Client: The target is a PqqD family protein from Actinomycetes. Its site offers a strand edge whose backbone needs hydrogen-bond partners, amid greasy side chains and charges of both signs. How can a minibinder satisfy all of these?

Target: MRVRRAPVLDEVVRGEEAVVLVQGQILRVSALAHSVRELTADWTDLGDLAVALAARHGEPEGDPVELLRAVVADLEAAGLVETESPSQP

Starting binder: MTQEQKEIVLIFARIMGAEDPSDVVPIATADELENNPEKAAKKPVEYLKNNYGKSKESVLKKVDELAKEYPDKSDLFDKFKKAVEEVYS

A model of the two together, with the target as the first chain:
Amino acid sequence: MRVRRAPVLDEVVRGEEAVVLVQGQILRVSALAHSVRELTADWTDLGDLAVALAARHGEPEGDPVELLRAVVADLEAAGLVETESPSQP
Amino acid sequence: MTQEQKEIVLIFARIMGAEDPSDVVPIATADELENNPEKAAKKPVEYLKNNYGKSKESVLKKVDELAKEYPDKSDLFDKFKKAVEEVYS
């Protein structure tokens, strides 16, 4: 799985606070979610992303890839990232 | 968003941010912010009441604390106070 940040209409970052305008909604994003978007300007492998996030935010409790998959799913549902799974059978 | 709207949504995020660890939280719609700012101010207040059971007094304290940081936005904080009265009525 690869992840890339989705285009948004606007974004405001100040310190630990980040707010995104997407699909007519104004969303507060966590520091972790903001880092996911910063690190995925281009298509980024989920495993590589997990390593980069651990370097910024420390190792999570549990499986870093599993936890990141859940975060990415929430961000995708909100229109904040895109995912690419292998589409080739 | 205008520069003023960006400042407003950062204030919304600050009202909500200390209370919710979620990665993505809807705080307003663009239409509400532009067309009905009093309604837009209600969403952060409703979230604190409904999701965290915060008292009217606790929410008013947070609003008053933030108002000291933004003396040039007294009209916005008056709208937040009206929203608190309406949500807790």
């Amino acid at each position: 799985m690869r992840v890339r940040r989705a285009p948004v209409l606007d974004e405001v970052v100040r310190g630990e606070e980040a707010v995104v305008l997407v699909q007519g909604q104004i969303l507060r994003v966590s520091a972790l979610a903001h880092s996911v978007r910063e690190l995925t300007a281009d298509w980024t492998d989920l495993g590589d992303l997990a390593v980069a996030l651990a370097a910024r935010h420390g190792e999570p409790e549990g499986d870093p890839v599993e936890l990141l998959r859940a975060v990415v799913a929430d961000l995708e549902a909100a229109g904040l990232v895109e995912t690419e799974s292998p589409s080739q059978p | 968003m205008t520069q003023e709207q960006k400042e407003i949504v950062l204030i919304f995020a600050r009202i909500m941010g200390a209370e919710d660890p979620s990665d993505v939280v809807p705080i307003a719609t663009a239409d509400e912010l532009e067309n009905n700012p009093e309604k837009a101010a209600k969403k952060p207040v409703e979230y604190l009441k409904n999701n965290y059971g915060k008292s009217k007094e606790s929410v008013l304290k947070k609003v008053d604390e933030l108002a000291k940081e933004y003396p040039d936005k007294s009209d916005l904080f008056d709208k937040f106070k009206k929203a608190v009265e309406e949500v807790y009525s």

Consultant: The starting design, our first reference, pairs its strand with that edge and lays its first helix across the sheet. Every structure and binding effect here is computed by a predictive model, not measured.

Client: What about A28Y+T29L in the binder's strand? A28 pairs with and rests against target I26, while T29 only grazes the target.

Consultant: That candidate is far less likely to bind, by the model, and no reliable complex emerges. Tyrosine may crowd the paired strands, though either edit could be responsible.

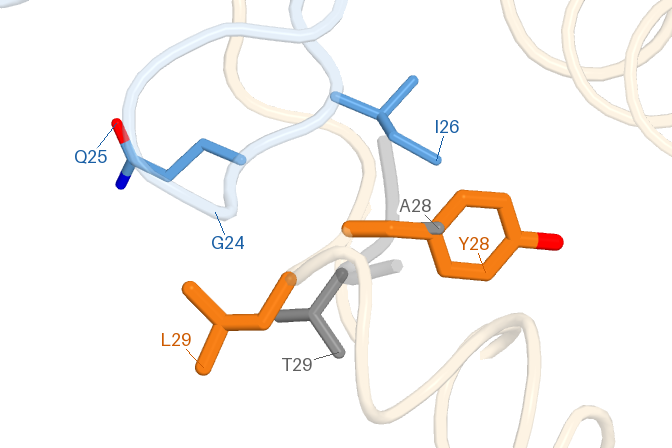
A28Y+T29L beside target G24, Q25 and I26, with old side chains gray, new ones orange and target residues blue. Only one of the repeated predictions is pictured each time, with dashes for its possible hydrogen bonds; some don't hold up in repeat predictions, and the text doesn't count them.

Client: And K6Y+L10E, in the first helix? K6 forms a salt bridge with target D10 and touches V12; L10 lies against target V12 and R14.

Consultant: Predicted affinity is lower. Y6 hydrogen-bonds to target D10, but E10 hardly reaches the target. Losing both a charge pair and nonpolar cover probably hurts.

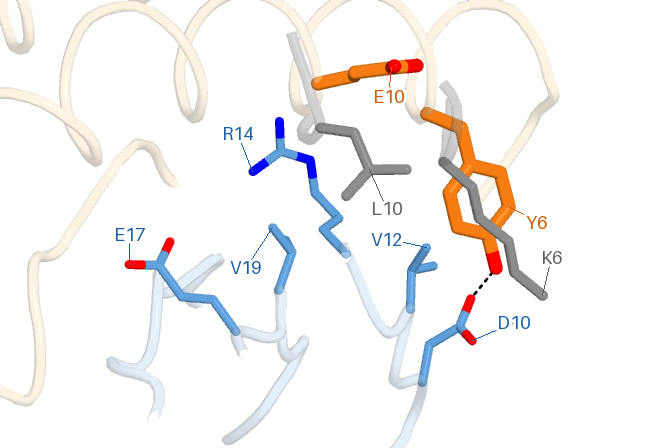
K6Y+L10E near target D10, V12 and R14.

Client: D23V+V25I? Loop residue D23 hydrogen-bonds to target S30 and touches V71, close to the acidic D74. V25 pairs with the backbone of target R28.

Consultant: Predicted affinity is essentially unchanged. V23 meets target V71, D74 and L75, and I25 leans on target R28. Perhaps the lost side-chain hydrogen bond offsets those gains.

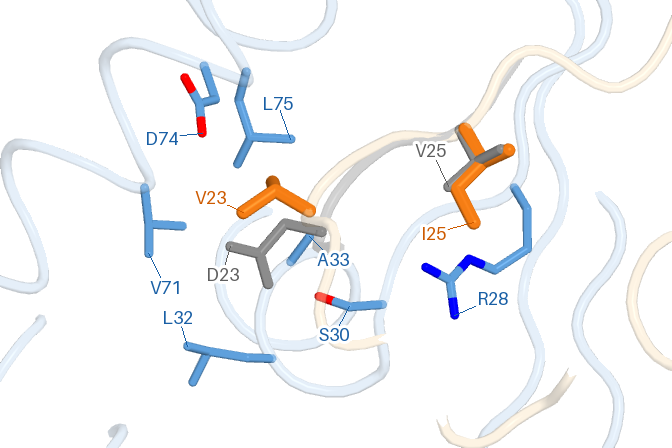
D23V+V25I near target R28, S30, V71 and D74.

Client: K6L+V24T? K6 holds that salt bridge, and V24 nestles against target L27 and L80.

Consultant: The calculation strongly disfavors it and finds no dependable placement. Removing the charge and putting a hydroxyl among leucines are both plausible costs.

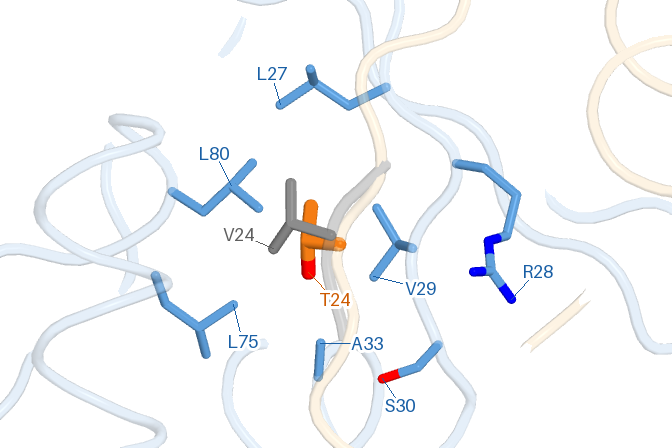
V24T among target L27, L75 and L80.

Client: G17H+V25S? G17 just brushes target R28, the backbone partner of V25.

Consultant: The predicted effect is about neutral. H17 hydrogen-bonds to target E17, and S25 adds a bond to target R28. Such bonds may merely replace ones made with water.

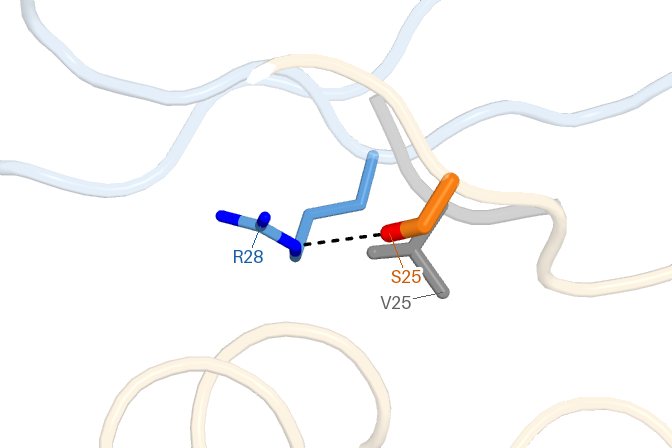
V25S beside target R28.

Client: What happens with T29Y+L33W? T29 skims the strand edge, and L33, in the second helix, touches target I26.

Consultant: It is a poorer predicted binder. Y29 reaches target Q25 and W33 stays on target I26, but binder M1 lets go of target D10. The bulky rings may shift the fit.

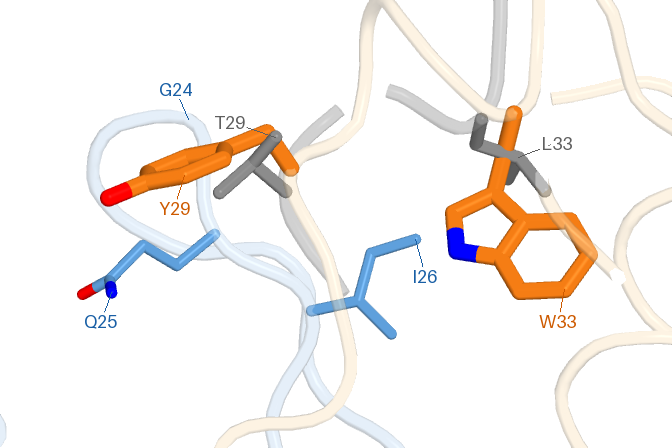
T29Y+L33W beside target G24, Q25 and I26.

Client: R14K+I27K? Binder R14 scarcely meets target E17, while I27 sits on target V19 and I26 and pairs with the latter's backbone.

Consultant: The predicted effect is strongly negative, with no trustworthy complex. Burying lysine's charge in a greasy patch is the likelier cause, though it isn't isolated.

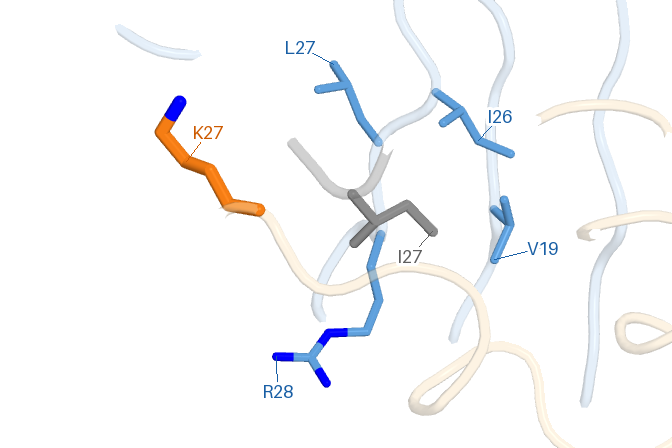
I27K near target V19 and I26.

Client: D23P+V25I? Again, D23 bonds to target S30 near D74, and V25 pairs with target R28.

Consultant: This candidate is favored by the calculation and becomes the reference. P23 keeps the backbone bond and contacts target V71 and D74, while I25 lies along target R28. Since D23V+V25I is neutral, proline makes the difference between them, perhaps by stiffening the loop. Removing the acid seems insufficient by itself.

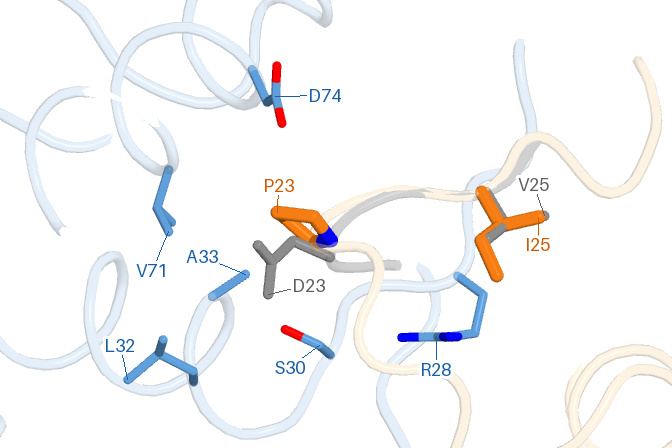
D23P+V25I near target R28, S30, V71 and D74.

Client: From there, A30L+N51K? A30 makes a backbone bond to target G24; N51, in the third helix, has no lasting target contact.

Consultant: Predicted affinity is higher, and both edits carry forward. L30 keeps the bond and reaches target L21. Binder G17 gains a backbone bond to target R28, although salt bridges to target E17 and R28 disappear. With K51 still off the interface, leucine's added nonpolar contact is the likelier explanation.

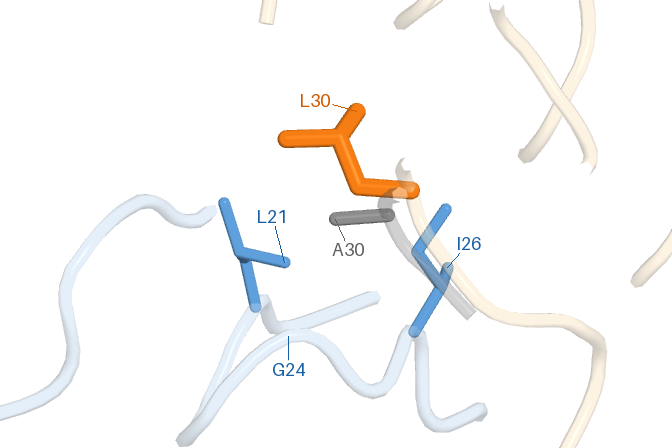
A30L near target L21, G24 and I26.

Client: R14L+I27L? Binder R14 now has no stable partner, and I27 touches target V19, I26, L27 and R28.

Consultant: It is a much poorer predicted binder. Binder L27 keeps the same partners and L14 finds none, while G17 and P26 lose their holds on the target. The contacts don't explain so large a drop.

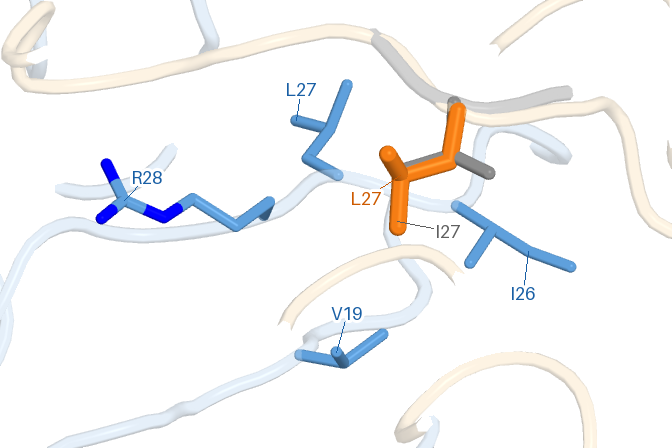
I27L against target V19, I26, L27 and R28.

Client: V9L+P26A? V9, in the first helix, touches target V19 and I26, and P26 rests on target L27.

Consultant: Predicted affinity is far lower. L9 keeps target I26 but loses V19, and A26 makes no lasting contact. Leucine's shape may fit badly, or the strand may miss proline's ring.

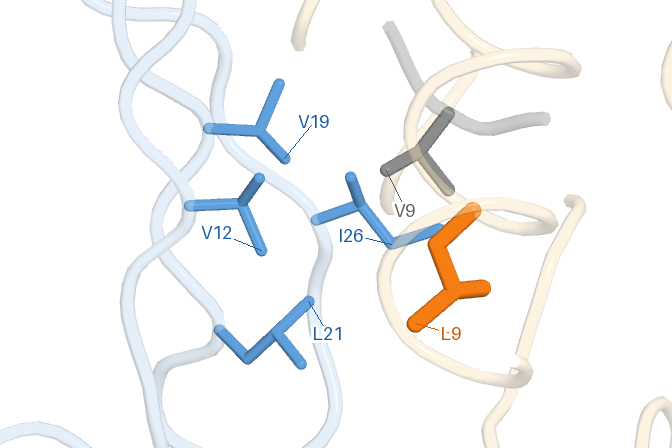
V9L near target V12, V19 and I26.

Client: How about G17E+P23R? G17's backbone bonds to target R28, and P23 sits against target V71 and D74.

Consultant: By the model, it is much less likely to bind. Binder E17 loses that bond, and R23 keeps target S30 and V71 but forms no salt bridge with D74. Giving up glycine and proline may disturb the local backbone shape.

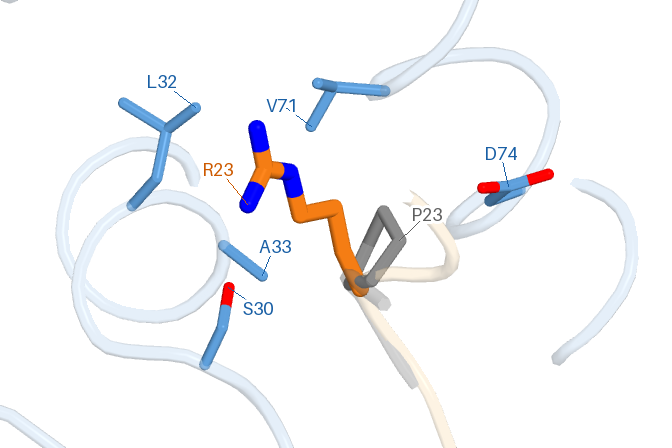
P23R near target S30, V71 and D74.

Client: D20E+L33I? Loop residue D20 bonds through its backbone to target R28, and L33 touches target I26.

Consultant: The calculation disfavors it. E20 adds contact with target R28, but I33 nearly loses target I26, and binder I27 slips off target V19 and L27. Isoleucine's earlier branching may loosen that cluster.

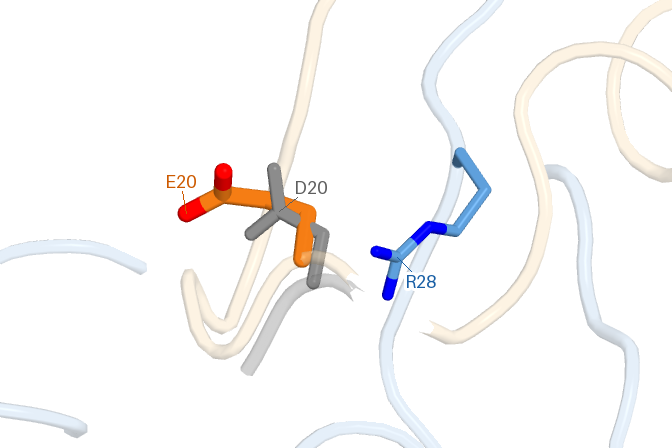
D20E beside target R28.

Client: M1R+P23E? M1 bonds to target D10 and touches L21, while P23 adjoins target V71 and D74.

Consultant: The predicted effect is sharply negative, leaving no credible arrangement. Glutamate could repel target D74, but the starting design tolerates an acid there, so losing proline or methionine may matter too.

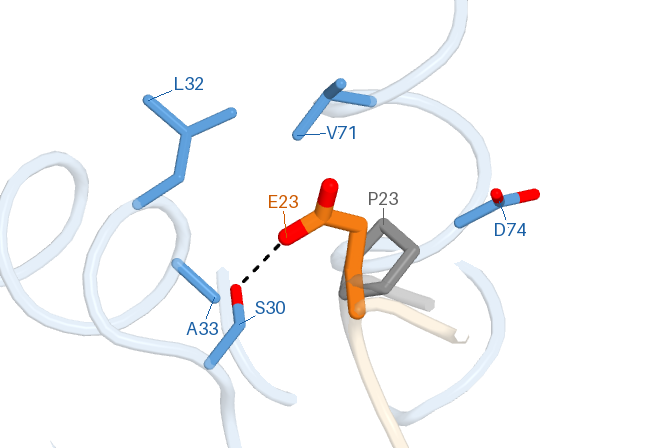
P23E near target S30, V71 and D74.

Client: V9A+I27L? Both old residues lie against target V19 and I26.

Consultant: It is a better predicted binder and becomes the reference. A9 only skims those residues, binder L27 keeps isoleucine's partners, and M1 gains target I26. The two neighbors may repack favorably together. I27L also appears in the strongly disfavored R14L+I27L, so either its surroundings matter or R14L does the harm there.

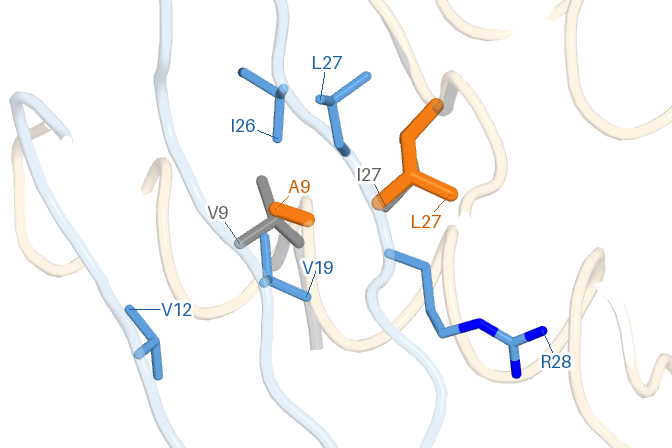
V9A+I27L near target V19, I26 and R28.

Client: A9I+T29S? Both old residues make only glancing contact, A9 with target V19 and I26, and T29 with target G24 through I26.

Consultant: Predicted affinity stays about level, so the reference stands. I9 regains target V19 and I26, while binder L33 loses target I26, possibly an even trade. That argues against binder L27 simply needing a small neighbor.

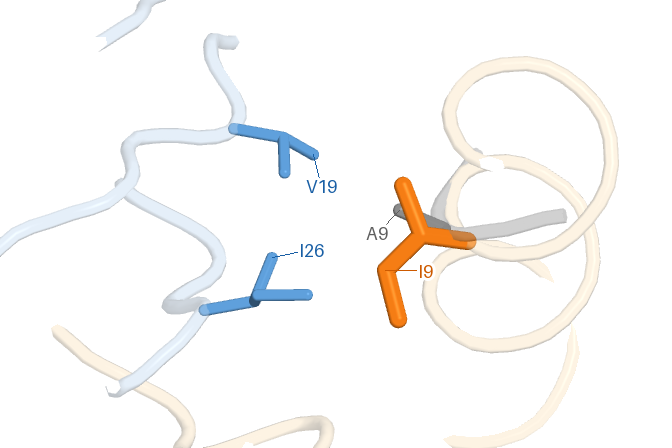
A9I beside target V19 and I26.

Client: Which design is best overall?

Consultant: The one carrying V9A+D23P+V25I+I27L+A30L+N51K. Its predicted affinity is far higher than the starting design's, and its interface is modelled with confidence.

Final binder: MTQEQKEIALIFARIMGAEDPSPVIPLATLDELENNPEKAAKKPVEYLKNKYGKSKESVLKKVDELAKEYPDKSDLFDKFKKAVEEVYS

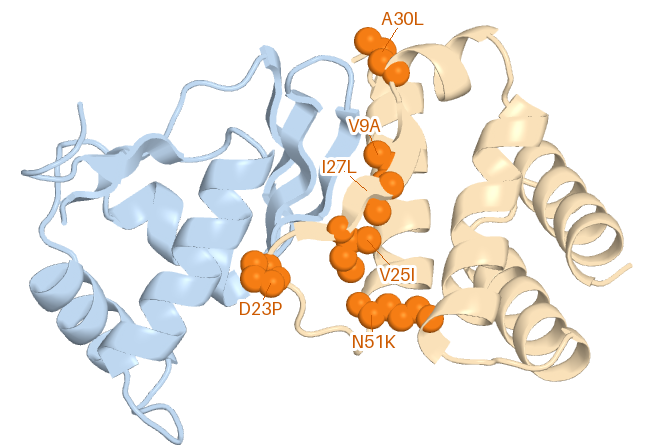
The whole final complex, with the target pale blue, the binder pale orange and side chains that differ from the start as orange spheres.

Client: So what does this target want?

Consultant: The predictions favor backbone pairing from binder positions 23, 25, 27, 28 and 30 along target G24 through S30, surrounded by aliphatic side chains. That means proline at 23 against target V71, valine at 24 by target L27 and L75, leucine or isoleucine at 27 over target V19 and I26, and leucines at 30 and 33 on target L21 and I26. They also favor keeping binder K6 opposite target D10, nonpolar M1, L10 and P26, and small G17 and A28. Binder position 9 accepts alanine, valine or isoleucine, and 25 is also tolerant.

They disfavor candidates with polar or charged groups at binder positions 10, 24 or 27, long charged side chains at 23, or aromatic bulk at 28, 29 or 33. Because the edits come in pairs, these single-position preferences remain inferences.